# Nanobody variants against a DUF3601 domain-containing protein

The target is a DUF3601 domain-containing protein from Lactobacillales.

Target sequence: MQLNETGTMAVQTSRIIRNVFGDRMYGSGIYDVIDEPNHHTFKLKFRVYNFAGVKFQYENDFFEIYLFLNGEEGLLLSKPNSRYSEISDWDAYLKEIILEIESYIPEKYLKAKGWR

Starting nanobody, numbered sequentially along the chain: EVQLVESGGGLVQPGGSLRLSCAASGFTFGYYDMYWVRQAPGKGLEWVSEIDDFGSSTKYPQSVRGRFTISRDNAKNTLYLQMNSLRPEDTAVYYCAKPGEYIIGPPRSVFGLVRGQGTLVTVSS

Predicted structure:
């Protein structure tokens, strides 16, 4: 069956993220896809580095990226009011996000797994 | 309602092969990484294989690498596990599984996976 337009966007976003995150990420899923007049949403949830969870949340051109380390509260990694349509180079953007995530991960772990 | 229905299990001799299938419904199959996990008699759940949402990346623990192959057909909402060179220690109930919304907790564990009823594989002379 064909995906709706928002679902297609969610799958495309997931592939962009996986292309950049590579083996850092696993257990990925797309959630809460809404494709209605004036209301388009999706969420991507996945785990990284065996330490953390990540949520990419989209709503009506706005997106947020959260990092979850220990609790239910996420750390906002994206800037407030970030717009999906304004990102011209997702690879470069997400590499900056990866560097920020890595700042929360023990250096010895990163070296042991070959991520540094 | 999420449904994962495994099939293809049975009795096979050591060195034999089986192909497991998992029919998925009640959710958008192509949205999720998918898993096979297994539970040997009297033991906990063990991760056996992982495939990404597009089918381009697969991962295996060392215990099955080179013998098992996970694949998926998103047009048919079906997940597969080809098991070759089967050993008695592969005897288990095999479950098809998808990620739940849980993203916090122990890494690379079966915790938080949504699984089906399973299909029994018995490897015995």
């Amino acid at each position: 069956m064909q995906l709706n337009e928002t679902g297609t966007m969610a799958v495309q976003t997931s592939r962009i993220i996986r292309n950049v995150f590579g083996d850092r990420m696993y257990g990925s899923g797309i959630y809460d896809v809404i494709d209605e007049p004036n209301h388009h949403t999706f969420k991507l949830k996945f785990r990284v580095y065996n330490f953390a969870g990540v949520k990419f949340q989209y709503e009506n051109d706005f997106f947020e990226i959260y990092l979850f380390l220990n609790g239910e509260e996420g750390l906002l990694l994206s800037k407030p009011n970030s717009r999906y349509s304004e990102i011209s180079d997702w690879d470069a953007y997400l590499k900056e996000i990866i560097l920020e995530i890595e700042s929360y991960i023990p250096e010895k772990y990163l070296k042991a797994k070959g991520w540094r | 309602e999420v449904q994962l229905v495994e099939s293809g299990g049975g009795l096979v001799q050591p060195g034999g092969s089986l192909r497991l299938s998992c029919a998925a419904s009640g959710f958008t199959f192509g949205y999720y990484d998918m898993y096979w996990v297994r539970q040997a008699p009297g033991k906990g759940l063990e991760w056996v294989s992982e495939i990404d949402d597009f089918g381009s990346s697969t991962k295996y623990p060392q215990s099955v690498r080179g013998r098992f192959t996970i694949s998926r057909d998103n047009a048919k909402n079906t997940l597969y596990l080809q098991m070759n060179s089967l050993r008695p220690e592969d005897t288990a109930v095999y479950y098809c599984a998808k990620p739940g919304e849980y993203i916090i907790g122990p890494p690379r564990s079966v915790f938080g996976l949504v699984r089906g009823q399973g299909t029994l594989v018995t490897v015995s002379s």

All structures and binding effects here are predictions from computer-modelled interfaces, not measurements.

## Step 1: P99->L

P99->L in CDR3 is predicted to be very harmful, and the starting design remains the current lead. The proline rests against target G27, whereas the leucine variant cannot be placed reliably on the target. Leucine may be too bulky here, or the loop may need proline's rigidity.

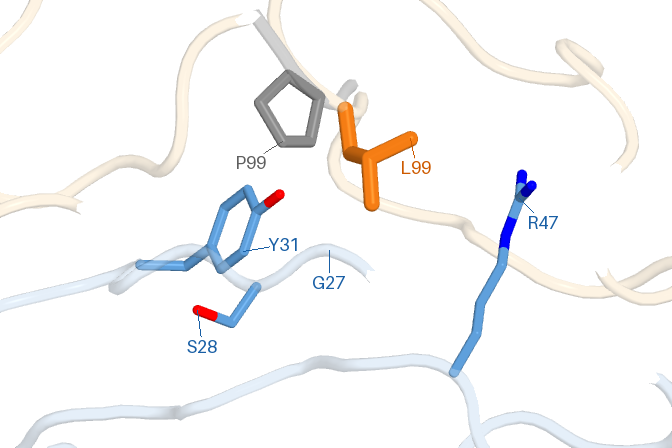
P99->L near target G27, S28, Y31 and R47, with the old side chain in gray, the new one in orange and target residues in blue. Throughout, dashed lines are the polar contacts of just the one model drawn; the text goes by what most predictions agree on, which may be fewer bonds.

## Step 2: P106->G

The CDR3 mutation P106->G comes out about level in the prediction and is not kept. Proline only grazes target R47, while the glycine backbone forms a hydrogen bond to target Y26. Added loop flexibility may offset the new bond.

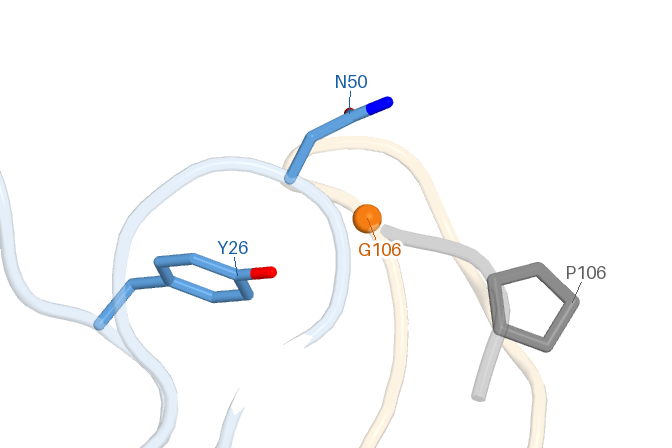
P106->G with target Y26 and N50, the old binder superimposed on the new pose.

## Step 3: Y32->F

Y32->F in CDR1 comes out far ahead in the prediction and becomes the current lead. Both rings lie against target G29 and Y31, but phenylalanine lacks the hydroxyl that hydrogen-bonds to the backbone of target I30. One inference is that the ring provides the useful contact, and burying the hydroxyl costs more than its bond returns.

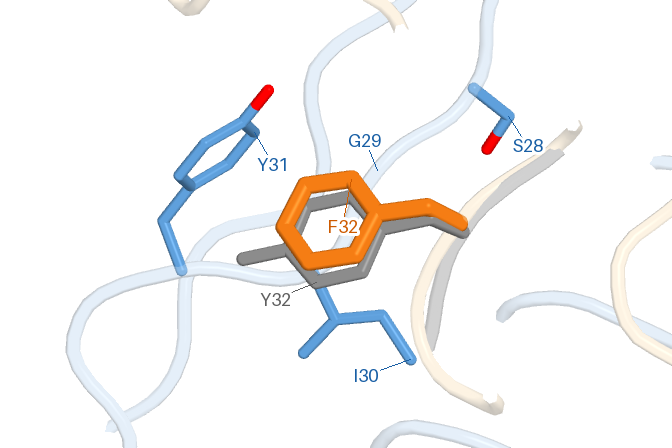
Y32->F beside target S28, G29, I30 and Y31.

## Step 4: D52->G

With D52->G in CDR2, the design falls far behind the current lead in the prediction. Aspartate forms salt bridges with R15 and R18 on a target helix, whereas glycine hardly reaches R18. Binder F54 gains contact with target M1 but leaves R15, binder D33 stops packing against target G27, and binder K59 loses its salt bridge to target D23. The aspartate therefore seems to steady a wider area.

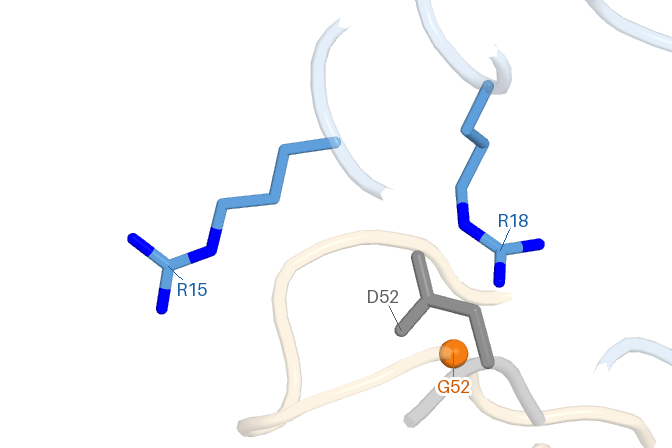
D52->G with target R15 and R18.

## Step 5: F111->W

F111->W in CDR3 is predicted to be harmless but no improvement, so the current lead stands. Either ring only brushes target R47, suggesting that the larger one finds no extra surface to cover.

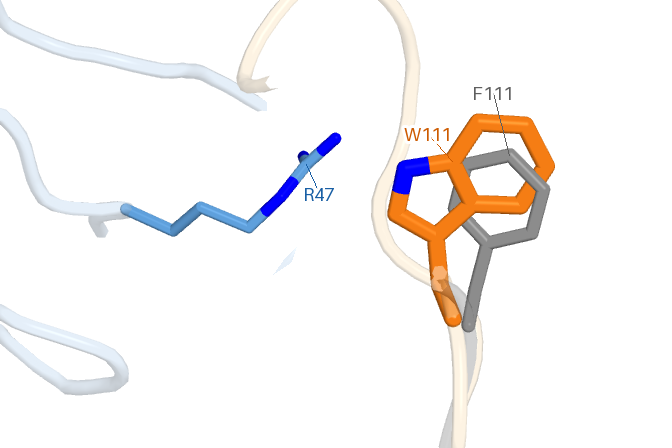
F111->W next to target R47.

## Step 6: D52->F

The CDR2 mutation D52->F is predicted to be harmful and is dropped. Phenylalanine keeps the packing against target R18 but cannot form the salt bridges to R15 and R18. The setback is smaller than with glycine, which suggests that both side-chain contact and negative charge contribute.

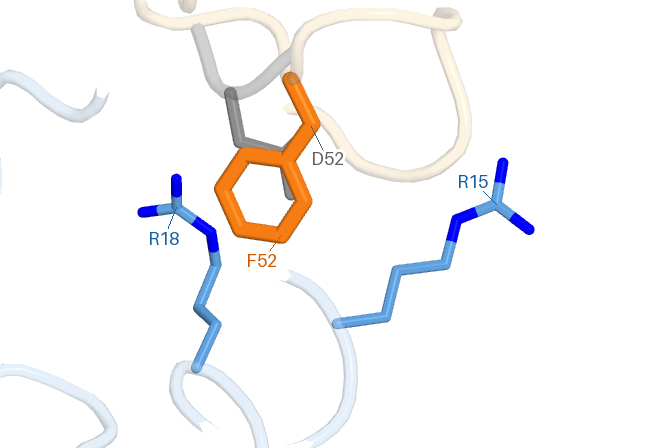
D52->F alongside target R15 and R18.

## Step 7: F32->I

F32->I in CDR1 comes out far behind in the prediction, and phenylalanine stays. Its ring lies against target G29 and Y31, while isoleucine yields no dependable model of the complex. A branched aliphatic side chain is probably a poor substitute for a flat ring over the strand backbone that glycine leaves exposed.

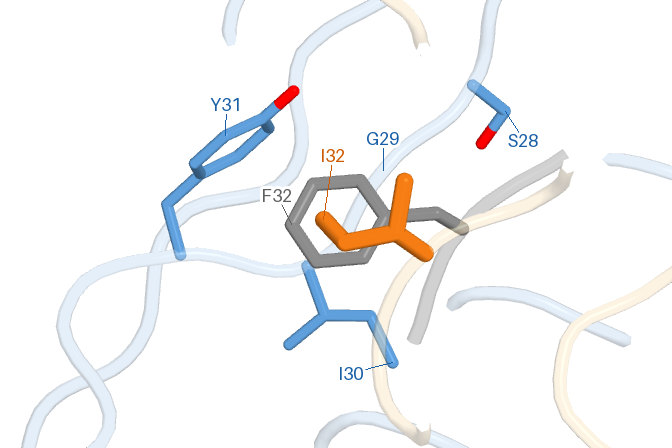
F32->I near target S28, G29, I30 and Y31.

## Step 8: P107->R

The prediction is essentially unchanged by P107->R in CDR3, which is not carried forward. Proline contacts target N50, whereas arginine forms a salt bridge and a hydrogen bond with target D23, and both packs against and hydrogen-bonds to target Y26. Binder F111 gains a backbone hydrogen bond to target R47, and binder E101 moves away from the like charge of target D32 but stops packing against K45. The cost of ordering and desolvating arginine may cancel these gains.

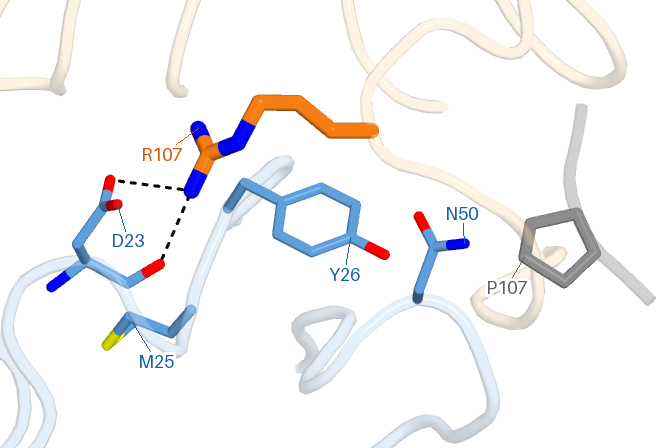
P107->R with target D23, M25, Y26 and N50, the old binder superimposed on the new pose.

## Step 9: K59->N

K59->N in CDR2 is predicted to be harmful, so lysine is retained. Its salt bridge to D23 in a target loop disappears, and the shorter, neutral asparagine finds no lasting partner. Binder E101 also loses its packing against target K45. The missing charge pair is the simplest explanation.

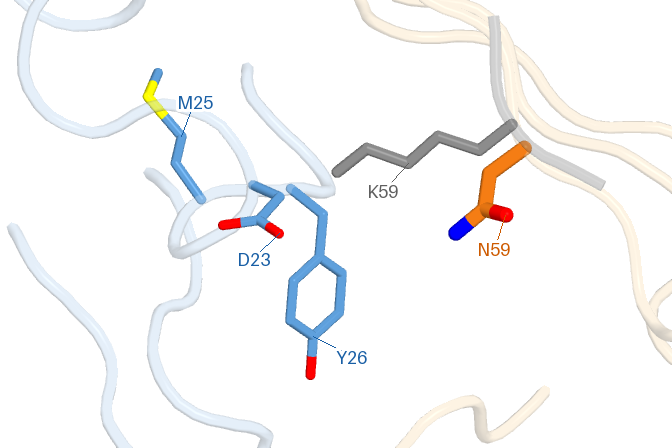
K59->N near target D23, M25 and Y26.

## Step 10: P106->L

In CDR3, P106->L is predicted to be neutral and is set aside. Leucine, like proline, makes only glancing contact with target R47. Together with the glycine result, this suggests that the interface depends little on this side chain.

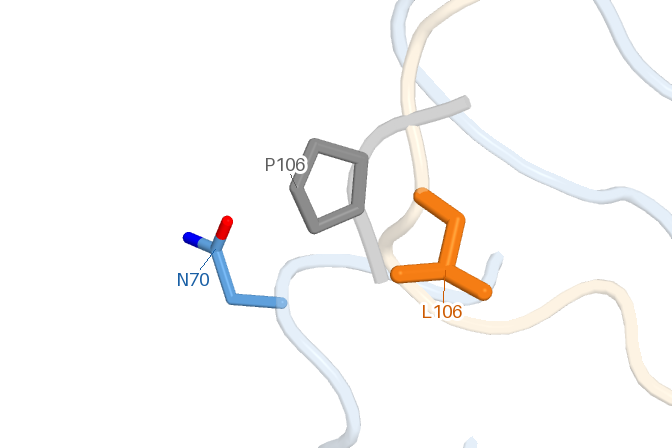
P106->L with target N70.

## Step 11: S56->T

S56->T in CDR2 roughly ties with the current lead in the prediction and does not replace it. Serine hydrogen-bonds to target R15, while threonine has no consistent contact. The bond appears dispensable, perhaps because water can take its place.

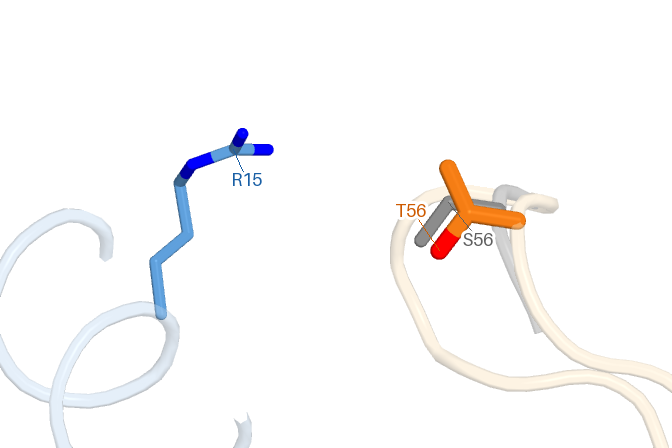
S56->T beside target R15.

## Step 12: D53->Q

D53->Q in CDR2 is predicted to be helpful and joins Y32->F in the current lead. A salt bridge with target R15 gives way to a hydrogen bond with S14 on the same helix, and binder F54 gains packing against target R18. The longer, neutral glutamine may let the loop settle more favorably against the helix, even one that carries positive charges.

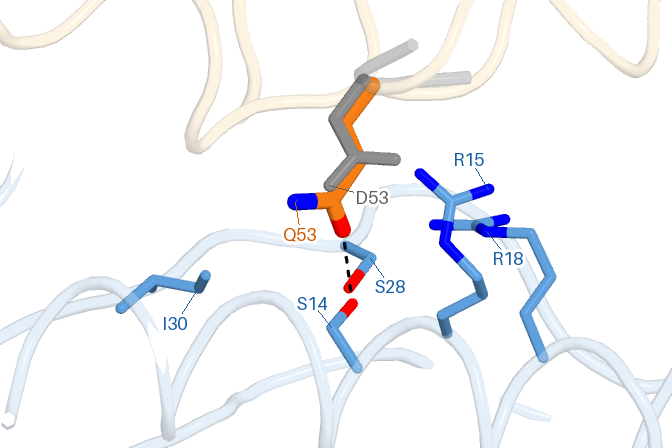
D53->Q among target S14, R15, R18, S28 and I30.

## Step 13: Y31->D

The CDR1 mutation Y31->D comes out far behind in the prediction and is discarded. The binder's tyrosine covers a hydrophobic patch of target L3, V11, I30 and V33. Aspartate keeps only the packing and main-chain hydrogen bond with I30. Binder E101 also stops packing against target K45, and binder Y102 loses a backbone hydrogen bond to target R47. A short, charged side chain seems ill suited to this nonpolar surface.

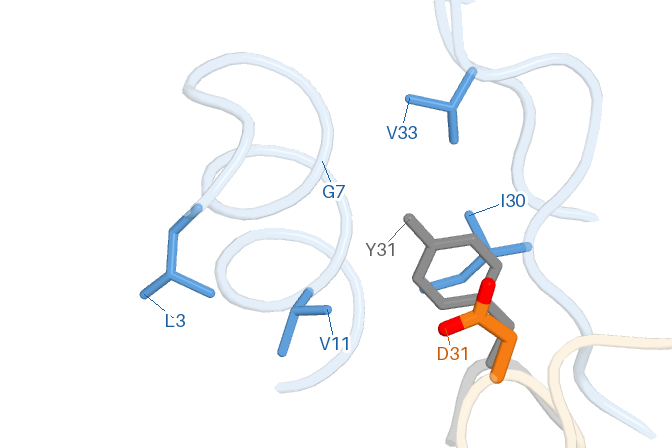
Y31->D facing target L3, G7, V11, I30 and V33.

## Step 14: Y31->N

Y31->N is predicted to be very harmful, leaving the current lead in place. Asparagine retains the same contacts with target I30 as aspartate, with the same losses at binder E101 and Y102. Since a neutral residue also fares badly, lost coverage of target L3, V11 and V33 is a likelier cause than charge alone.

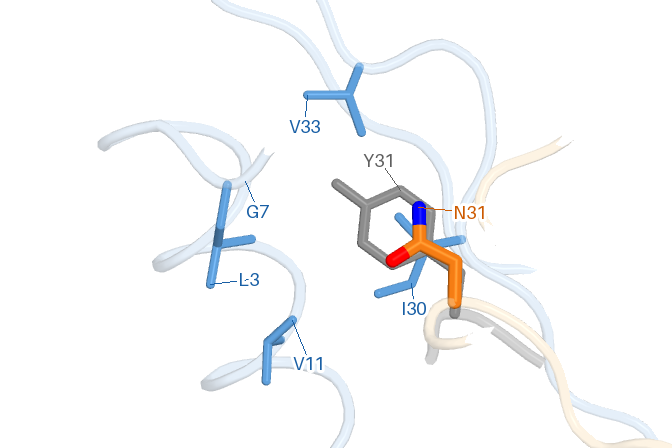
Y31->N with target L3, G7, V11, I30 and V33.

## Step 15: Y31->R

Y31->R puts the design far behind in the prediction, and tyrosine is kept. The modelled complex is too uncertain to assign contacts to arginine. Length alone apparently cannot replace an aromatic ring on the target's hydrophobic patch.

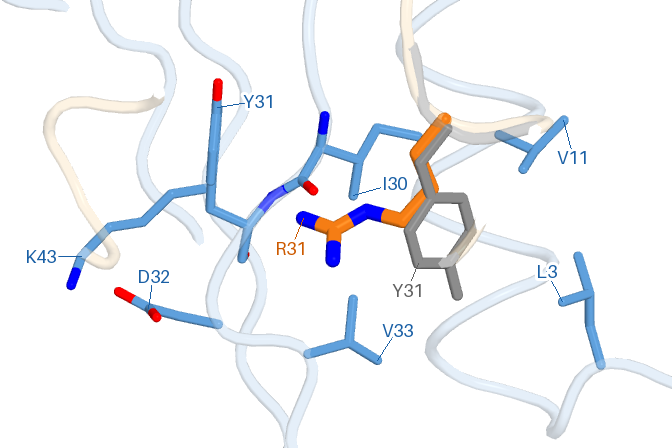
Y31->R near target L3, V11, I30 and V33, the variant superimposed on the earlier design's pose.

## Step 16: G105->A

G105->A in CDR3 is predicted to be harmless, without a gain that would carry it forward. Glycine skims target R47, F51 and L69, while alanine packs against F51. There seems to be room for a methyl group, but little reward for it.

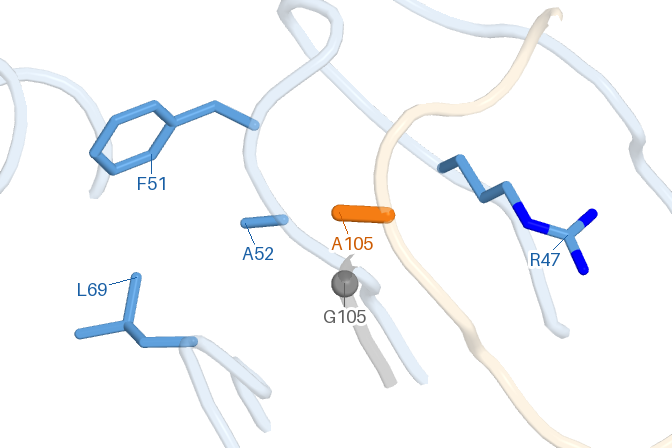
G105->A among target R47, F51, A52 and L69.

## Step 17: I104->M

With I104->M in CDR3, the prediction stays about even and the current lead holds. Both residues contact target F68, but methionine trades target G71 and E72 for L69 and N70. Either hydrophobic side chain appears able to serve this surface.

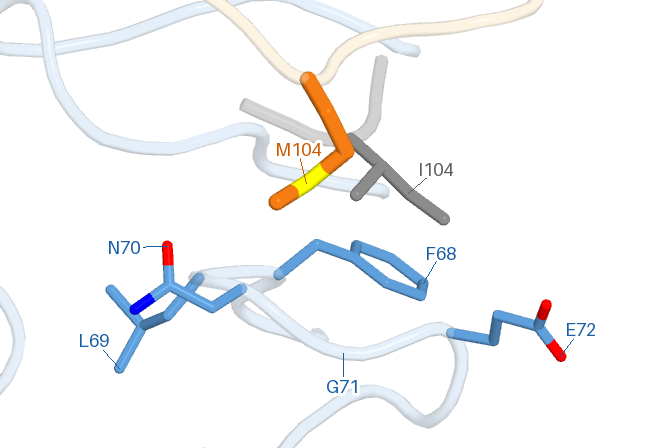
I104->M along target F68, L69, N70, G71 and E72.

## Step 18: G30->I

G30->I in CDR1 comes out ahead in the prediction and enters the current lead. Glycine has no persistent target contact, whereas isoleucine lightly touches target L3 and V11. It may extend coverage of the hydrophobic patch or restrain the loop, but such faint contacts do not fully explain the gain.

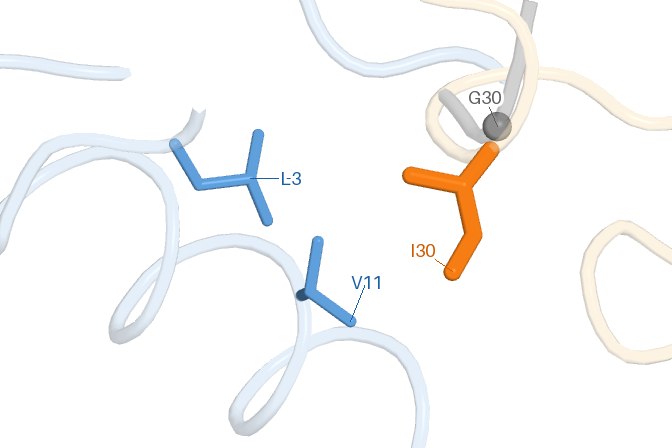
G30->I near target L3 and V11.

## Final design and target preferences

The best design overall carries G30->I, Y32->F and D53->Q, and comes out far ahead of the start in the prediction, with a confidently modelled interface.

Final sequence: EVQLVESGGGLVQPGGSLRLSCAASGFTFIYFDMYWVRQAPGKGLEWVSEIDQFGSSTKYPQSVRGRFTISRDNAKNTLYLQMNSLRPEDTAVYYCAKPGEYIIGPPRSVFGLVRGQGTLVTVSS

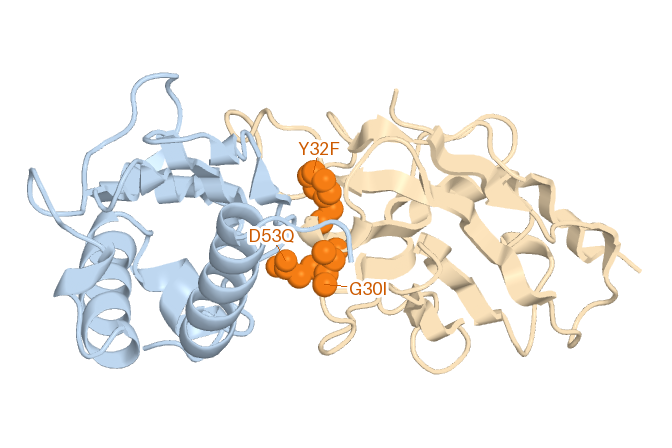
The whole final complex, with the target in pale blue, the binder in pale orange and the side chains that differ from the start as orange spheres.

In CDR1, the predictions favor tyrosine at binder position 31 over target L3, V11, I30 and V33, phenylalanine at 32 against target G29 and Y31, and isoleucine rather than glycine at 30. Binder D33 pairs with target R18 and, like binder Y35, hydrogen-bonds to the backbone of target G27, though neither is varied here.

In CDR2, they favor aspartate at 52 near the target's helical arginines, glutamine at 53, which hydrogen-bonds to target S14 and R18 in the final model, and lysine at 59. The salt bridges of binder D52 and K59 are absent from that model, so their role remains an inference.

In CDR3, proline is favored at 99, and either isoleucine or methionine suits 104. Binder E101 and I103, both untested, add a salt bridge and packing around target K45. Positions 105, 106, 107 and 111, like 56 in CDR2, tolerate the mutations tried without benefit.

The predictions argue against replacing the ring at 31 with a small polar or charged side chain, or removing the ring at 32, the charges at 52 and 59, or the proline at 99. Overall, they favor well-fitted nonpolar contact in CDR1 over extra polar bonds from the tolerant part of CDR3.